Tuning a nanobody against a bacterial toxin

Target, a bacterial toxin: MKNFEWNEEKNKWLRERRDISFEEIAFYIENGGLLDTYKHPNQDRYHRQSIFVVRTDSYMYIVPYLEEESYYFLKTIIPHSRAKKRYSEGGK

Starting nanobody, numbered sequentially along its chain: QVQLVETGGGLVQPGGSLRLSCTASGFTFSESTMTWYRQAPGKQRELVAVIFVSSSRANYTDSVRGRFTISRDNTKNMVYLQMNSLKPEDTAVYYCNVYRRNSWGQGTQVTVSS

Backbone model:
Amino acid sequence: MKNFEWNEEKNKWLRERRDISFEEIAFYIENGGLLDTYKHPNQDRYHRQSIFVVRTDSYMYIVPYLEEESYYFLKTIIPHSRAKKRYSEGGK
Amino acid sequence: QVQLVETGGGLVQPGGSLRLSCTASGFTFSESTMTWYRQAPGKQRELVAVIFVSSSRANYTDSVRGRFTISRDNTKNMVYLQMNSLKPEDTAVYYCNVYRRNSWGQGTQVTVSS
């Protein structure tokens, strides 16, 4: 696994506004929480970006990133609905 | 220059408790995720616990969950590891570190003797 890098001002914003940090995401990626990865669906707007799908204890997150030669640069952390909540909408 | 000094290790009987301390300097402590690692003889260094900046959340490796508690004091630049219900397999040198940093102190020896 390449190292993870990020913008620290963005990380502070995430801690304050979304109660999550890049360190916590990196921890879960390295400790069994990486569920999927794929290219960003809007490549015209988000060139070269890919997505980590990351599960923590109670939430799932979408984490856009750029892959560089020696590291992954994490762009932001987007809360996703809880898996139960998403599938419960149909009475599942 | 990151500097980390671990203290509080010692010899303890199974079922006993110890509290490890880590004094940290050379970085912005209050904005850093802090960790405890341990290394037993002949084994690789392993993560034990992490305490995040965001909401002061913590996480633990499965073998210590429920027995160990990581905490921090940002006013003193200190990280602690409260170790309860100690077992012989907890015998190791314990290190604190900044998460994903490669800067290590000398560690503190914990020995749990049956």
């Amino acid at each position: 696994m390449k190292n993870f890098e990020w913008n620290e001002e963005k990380n502070k914003w995430l801690r304050e506004r979304r109660d999550i940090s890049f360190e916590e995401i990196a921890f879960y990626i390295e400790n069994g929480g990486l569920l999927d990865t794929y290219k960003h669906p809007n490549q015209d707007r988000y060139h070269r970006q890919s997505i980590f799908v990351v599960r923590t204890d109670s939430y799932m997150y979408i984490v856009p990133y750029l892959e560089e030669e020696s590291y992954y640069f994490l762009k932001t952390i987007i809360p996703h609905s809880r898996a139960k909540k998403r599938y419960s909408e149909g009475g599942k | 220059q990151v500097q980390l000094v671990e203290t509080g290790g010692g010899l303890v009987q199974p079922g006993g408790s110890l509290r490890l301390s880590c004094t940290a300097s050379g970085f912005t402590f209050s904005e850093s995720t802090m960790t405890w690692y341990r290394q037993a003889p002949g084994k690789q260094r392993e993560l034990v616990a992490v305490i995040f900046v965001s909401s002061s959340r913590a996480n633990y490796t499965d073998s210590v969950r429920g027995r160990f508690t990581i905490s921090r004091d940002n006013t003193k630049n200190m990280v602690y590891l409260q170790m309860n219900s100690l077992k012989p397999e907890d015998t190791a040198v314990y290190y604190c570190n900044v998460y994903r940093r490669n800067s290590w102190g000398q560690g503190t020896q914990v020995t749990v003797s049956s």

Every structure and effect described here comes from computational prediction, not from measurement.

Is S54N+S55R likely to make the binder stickier? Both serines sit in its CDR2 loop, where S54 rests against target R15 and S55 only grazes target D19.

Prediction: Yes, likely much stickier. N54 hydrogen-bonds to the target's R15 backbone and D19, while R55 forms a salt bridge with D19. Either mutation may be responsible, and both are carried into the baseline, the best design so far.

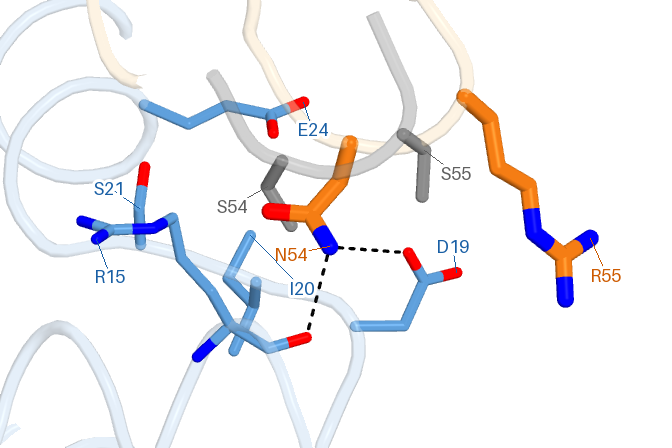
S54N+S55R near target R15, D19 and E24, with old side chains gray, new ones orange and target residues blue. Dashes in these pictures mark polar contacts in a single prediction; a bond that most other predictions lack is treated as absent in the text.

Does V50S+R55K+Y99V enhance affinity, reduce it or leave it alone? In CDR2, V50 touches target F27 and R55 pairs with target D19; in CDR3, Y99 lies against target E23.

Prediction: Affinity-reducing, so the baseline stands. The replacements keep those contacts and binder F52 gains one with target E23, but binder R100 loses its hydrogen bond to the target's F4 backbone. Smaller side chains may fill the interface less well.

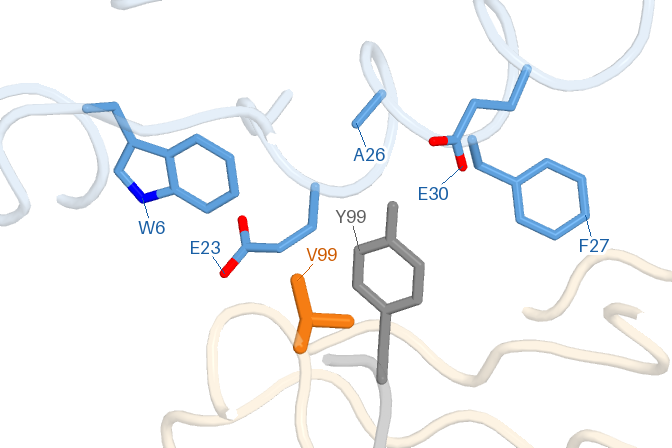
Y99V near target E23, A26, F27 and E30.

Which way does binding move with N54V+S56N+N59K, all in CDR2? N54 hydrogen-bonds to target R15 and D19, S56 has no lasting contact, and N59 touches target F27 and hydrogen-bonds to Y28 and D57.

Prediction: Upward, and all three mutations join the baseline. V54 nestles against target R15, D19 and I20, while N56 stays free. K59 lies along target F27 and Y28 and forms a salt bridge with D57. Nonpolar contact and charge pairing plausibly outweigh the lost hydrogen bonds.

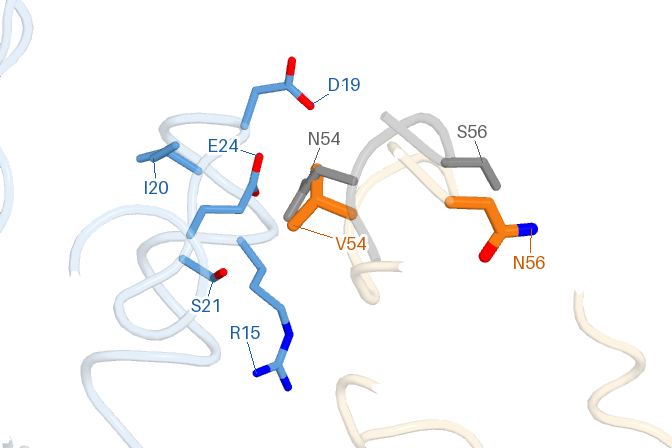
N54V+S56N near target R15, D19 and I20.

Is F52Y+R55K+Y99M likely to make the binder stickier? F52, in CDR2, presses against target E24 and F27, and R55 pairs with target D19. Y99 touches target E23 and F27 and hydrogen-bonds to the F27 backbone and E30.

Prediction: No, likely far less sticky. The variant cannot be placed reliably on the target, so its contacts are unknown. Changing both aromatic residues around target F27 may be too disruptive.

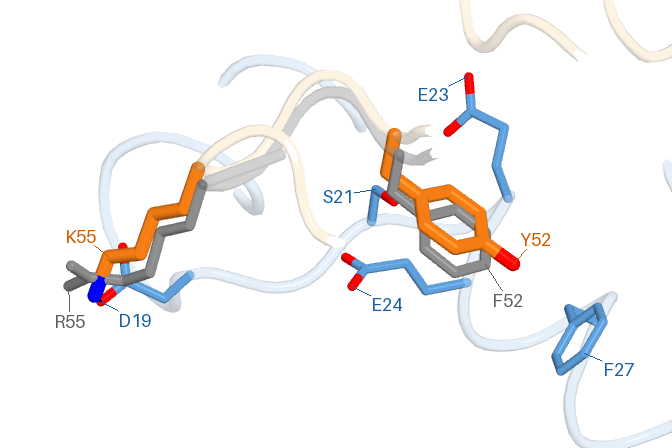
F52Y+R55K near target D19, E23, E24 and F27.

How should the effect of R57K on affinity be categorised? The binder's R57, in CDR2, forms salt bridges with target D19 and E24 and hydrogen-bonds to the D19 backbone.

Prediction: Strongly affinity-reducing. K57 keeps only the bridge to target E24. The charge is unchanged, so arginine's broad, forked tip probably matters, engaging several partners more readily than lysine's single amino group.

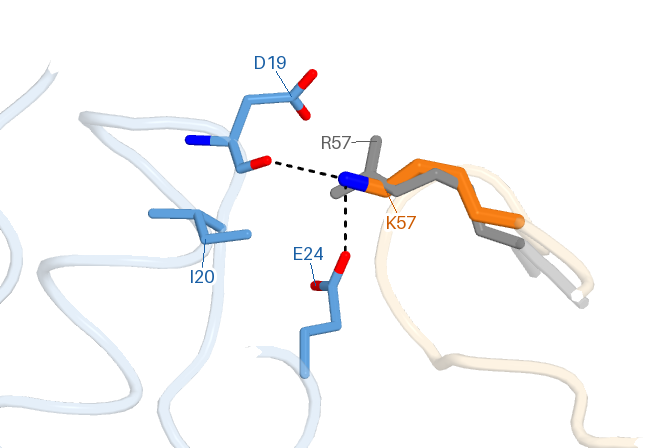
R57K near target D19, I20 and E24.

In which direction does V54T+R100Q shift binding? V54 touches target R15, D19 and I20. R100, in CDR3, rests on target F4 and W6 and hydrogen-bonds to the F4 backbone.

Prediction: Sharply downward. T54 gains a hydrogen bond to target E24 but leaves R15 and I20, and Q100 merely brushes target F4 and W6. Lost packing at either position could be to blame.

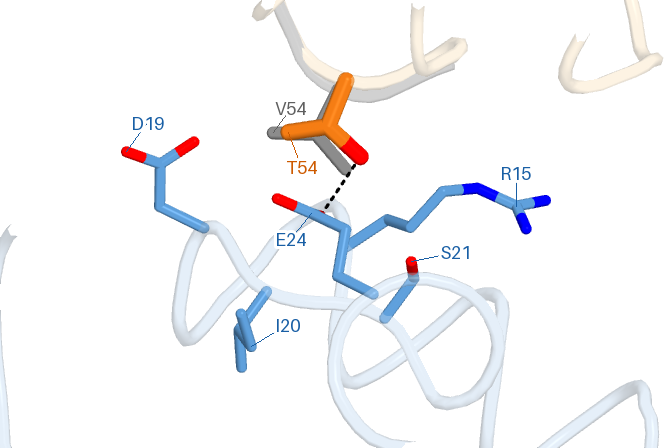
V54T near target R15, D19, I20 and E24.

Would V54E+R57K+R100Y make the binder stickier? V54 sits against target R15, D19 and I20, R57 bridges target D19 and E24, and R100 meets target F4 and W6.

Prediction: No, likely much less sticky. Y100 touches target F4, W6 and A26 and hydrogen-bonds to E30, and K57 keeps both salt bridges this time. But E54 brings negative charge close to target D19 and E24, and binder R55 loses hold of D19. Repulsion is a plausible contributor.

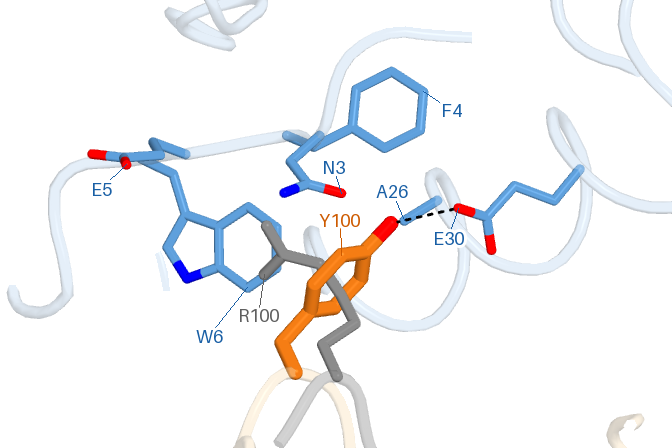
R100Y near target F4, W6, A26 and E30.

Is T33S+V54D+K59N affinity-enhancing, reducing or neutral? T33, in CDR1, touches target E23, and V54 meets target R15, D19 and I20. K59 lies along target F27 and Y28 and pairs with D57.

Prediction: Strongly affinity-reducing, with no dependable binding arrangement. Adding an acid and removing a lysine both seem ill suited to this acidic surface, though the mutations cannot be judged separately.

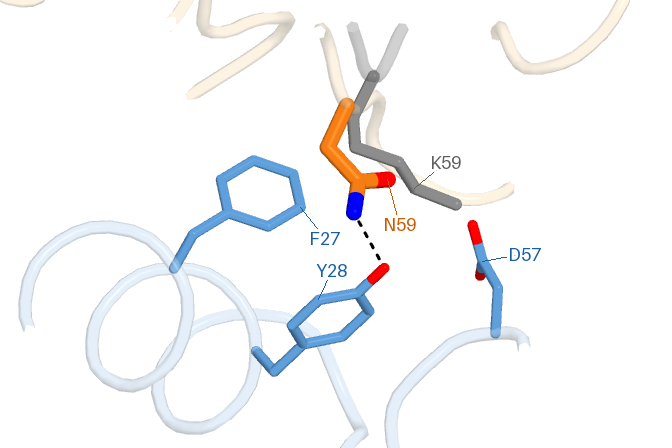
K59N near target F27, Y28 and D57.

Where does E31D+V54T take binding? E31, in CDR1, only skims target E23, while V54 contacts target R15, D19 and I20.

Prediction: Downward. D31 remains peripheral, grazing target R15 and E23. T54 again trades contact with target R15 and I20 for a hydrogen bond to E24. Threonine is about valine's size, so its polar hydroxyl is a suspect, though D31 may contribute.

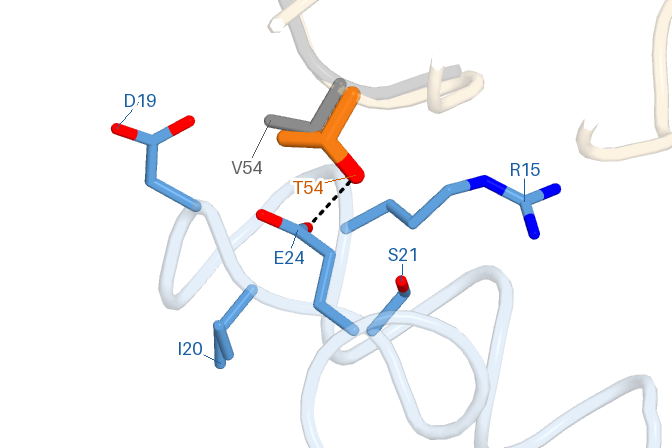
V54T beside target R15, D19, I20 and E24.

Is T33A likely to make the binder stickier? The threonine rests against target E23.

Prediction: Yes, likely stickier, and A33 enters the baseline. Alanine makes no lasting contact with the target, so the contacts do not explain the gain. Perhaps the smaller side chain relieves crowding.

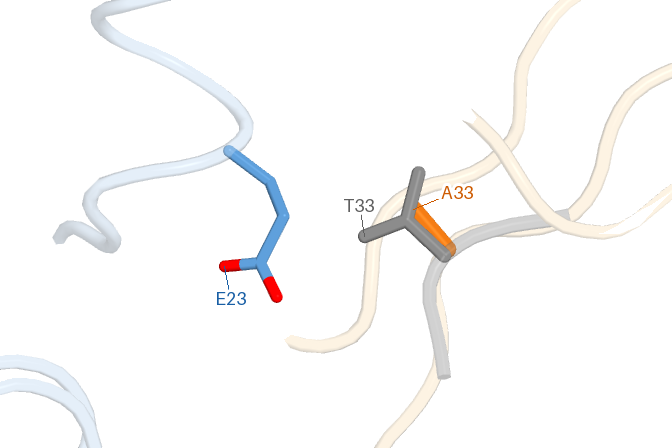
T33A near target E23.

Which affinity category fits V54D+Y99W? V54 touches target R15, D19 and I20. Y99 lies against target E23 and F27, hydrogen-bonding to the F27 backbone and E30.

Prediction: Strongly affinity-reducing, and the modelled complex is too uncertain to read. Aspartate may be repelled by target D19, while tryptophan is bulkier than tyrosine and lacks its hydroxyl.

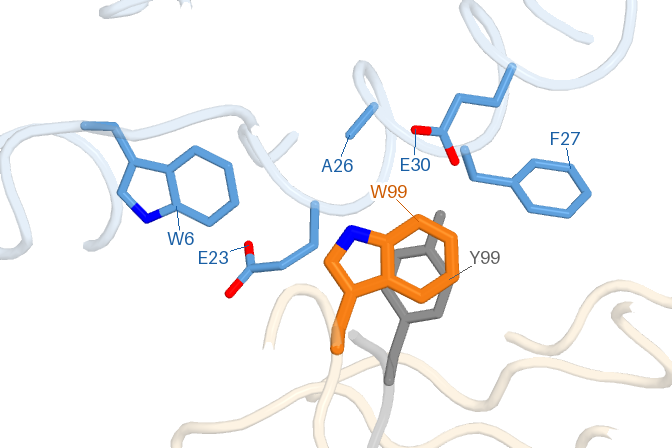
Y99W near target E23, A26, F27 and E30.

Which way does binding go with E31I+F52I+Y99H? E31 sits near the like-charged target E8, and F52 covers target E23, E24 and F27. Y99 touches target E23 and F27 and hydrogen-bonds to F27 and E30.

Prediction: Steeply downward, with no trustworthy placement on the target. Any relief of repulsion at binder position 31 is probably swamped by shrinking the two aromatic residues.

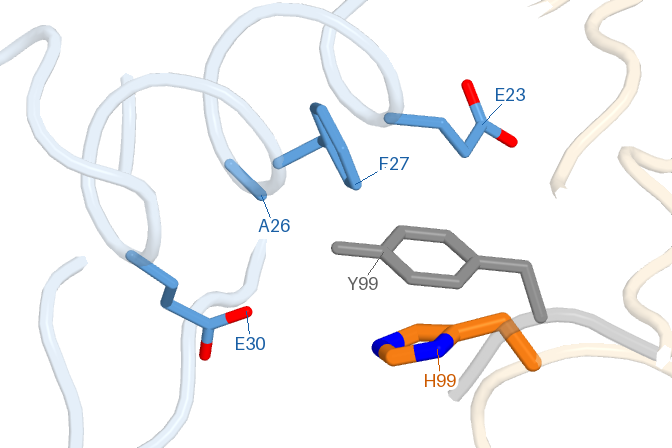
Y99H, laid onto the earlier design's pose, near target E23, F27 and E30.

Should V54S+K59N+R101K make the binder stickier? V54 contacts target R15, D19 and I20, and K59 touches target F27 and Y28 and pairs with D57. R101, in CDR3, has no regular partner.

Prediction: No, likely far less sticky. S54 hydrogen-bonds to target D19 but leaves R15 and I20. N59 hydrogen-bonds to target Y28 but gives up the salt bridge. K101 stays free, and binder F52 loses target E23. Restoring the starting residues at 54 and 59 probably undoes earlier gains.

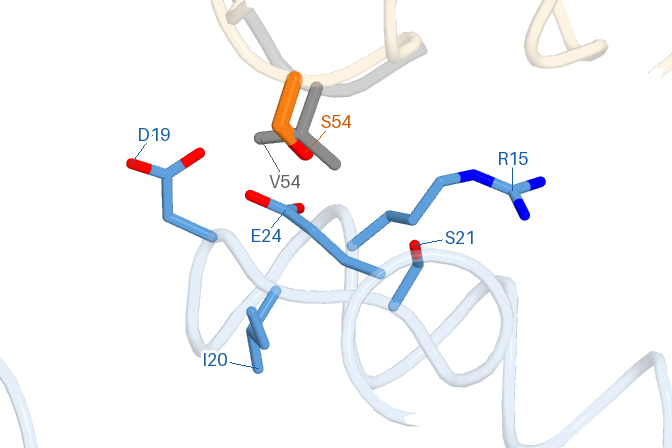
V54S near target R15, D19 and I20.

Does F52Y+Y99I enhance or reduce affinity, or neither? Both original rings touch target E23 and F27; F52 also reaches E24, and Y99 hydrogen-bonds to the F27 backbone and E30.

Prediction: Strongly affinity-reducing, and no reliable complex emerges. Isoleucine cannot make tyrosine's side-chain hydrogen bonds, and an extra hydroxyl at binder position 52 may not fit.

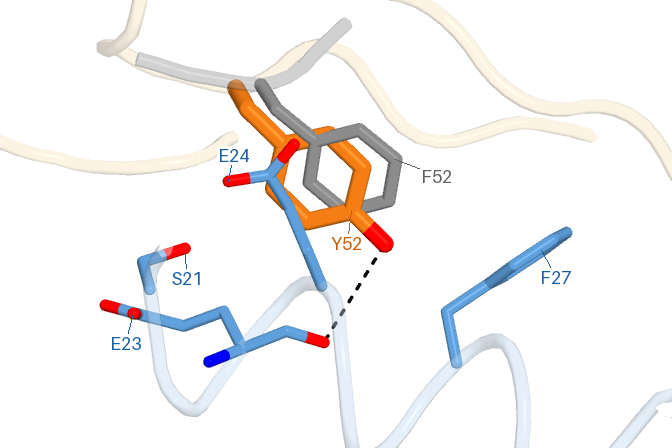
F52Y near target E23, E24 and F27.

In which direction does F52R move binding? The phenylalanine lies across target E23, E24 and F27.

Prediction: Far downward, leaving the binder's position uncertain. Although arginine could in principle pair with the target's glutamates, this spot seems to need a flat, nonpolar ring against F27.

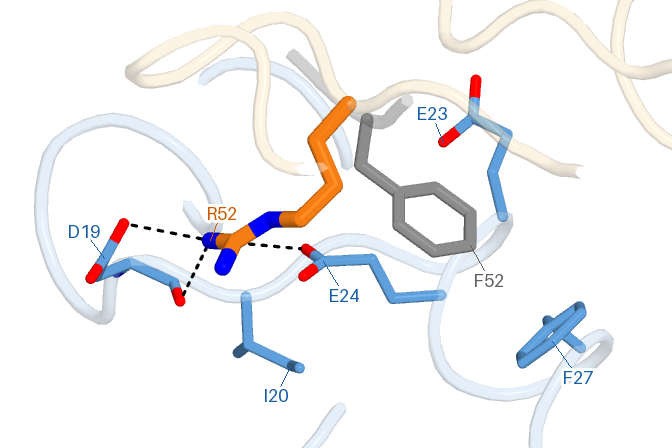
F52R near target E23, E24 and F27.

Is F52W+R55G+Y99W likely to make the binder stickier? F52 and Y99 both touch target E23 and F27, Y99 hydrogen-bonds to F27 and E30, and R55 pairs with target D19.

Prediction: No, likely much less sticky, with no credible arrangement to inspect. The larger rings may crowd the interface, and glycine cannot form a salt bridge.

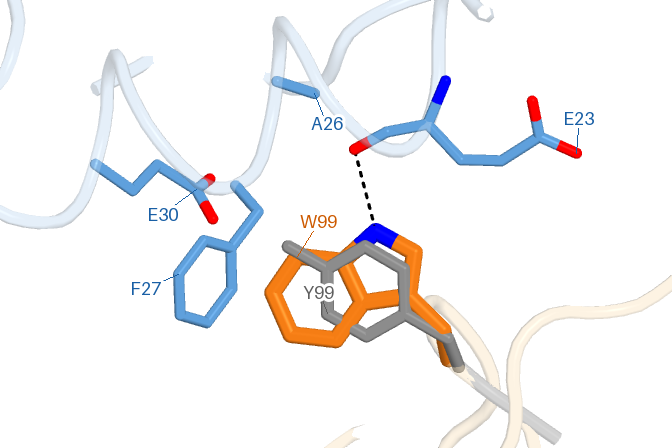
Y99W beside target E23, A26, F27 and E30.

How would you categorise the effect of F52H on affinity? F52 rests on target E23, E24 and F27.

Prediction: Strongly affinity-reducing. H52 still touches target E24 and F27 but loses E23, while binder Y99 gains contact with target A26 and a hydrogen bond to its backbone. A ring alone is apparently insufficient, perhaps because histidine is smaller and more polar.

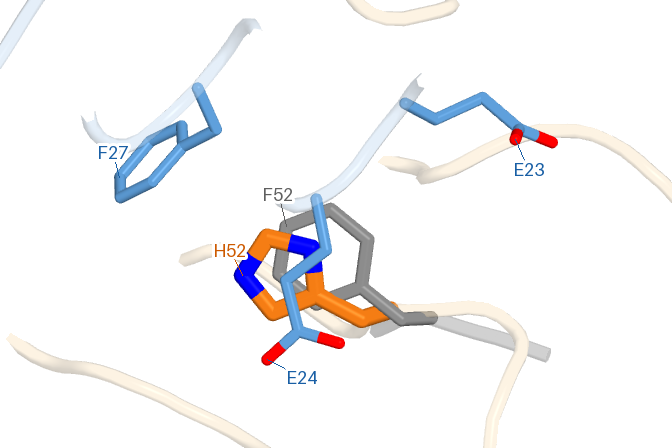
F52H near target E23, E24 and F27.

Which way does V54T+N56S+K59N shift binding? V54 meets target R15, D19 and I20, N56 has no stable partner, and K59 lies along target F27 and Y28 and pairs with D57.

Prediction: Sharply downward. T54 hydrogen-bonds to target E24 but loses R15 and I20, S56 stays free, and N59 swaps the salt bridge for a hydrogen bond to target Y28. New hydrogen bonds again seem a poor exchange for packing and charge pairing.

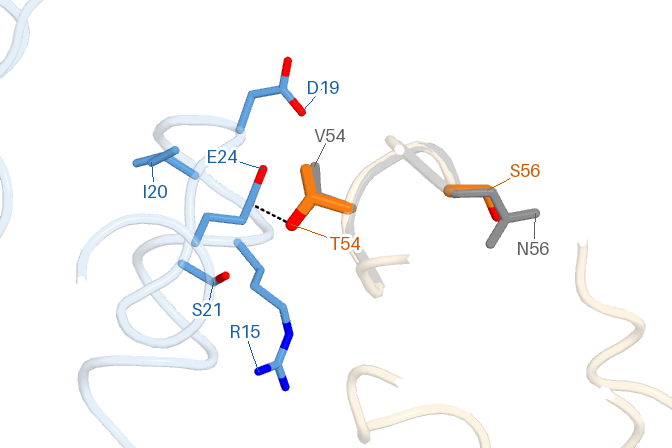
V54T+N56S near target R15, D19, I20 and E24.

The best design overall is T33A+S54V+S55R+S56N+N59K, which has a confidently modelled interface and is predicted to bind far better than the starting nanobody.

Final sequence: QVQLVETGGGLVQPGGSLRLSCTASGFTFSESAMTWYRQAPGKQRELVAVIFVVRNRAKYTDSVRGRFTISRDNTKNMVYLQMNSLKPEDTAVYYCNVYRRNSWGQGTQVTVSS

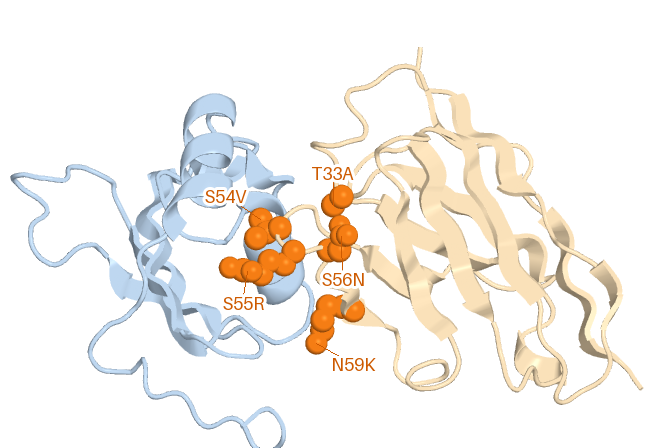
The whole final complex, with the target pale blue, the binder pale orange and side chains that differ from the start as orange spheres.

What does this target want from a binder? The predictions favor a nonpolar cluster around target F27, formed by binder L47, V50, F52 and Y99. Phenylalanine suits position 52, where arginine and histidine each cost heavily. Tyrosine at 99 adds hydrogen bonds to the target's F27 backbone and E30, though it was only ever replaced alongside other residues.

Around that cluster, the predictions favor positive side chains facing the target's acids: binder R55 at D19, R57 at D19 and E24, K59 at D57, and R100, which in the final model pairs with E30 and rests on F4. They also favor a small nonpolar valine at binder position 54, against target R15 and I20, and alanine over threonine at 33. They argue against acids at 54, against lysine in place of R57, and against giving up close packing or a salt bridge for a new hydrogen bond.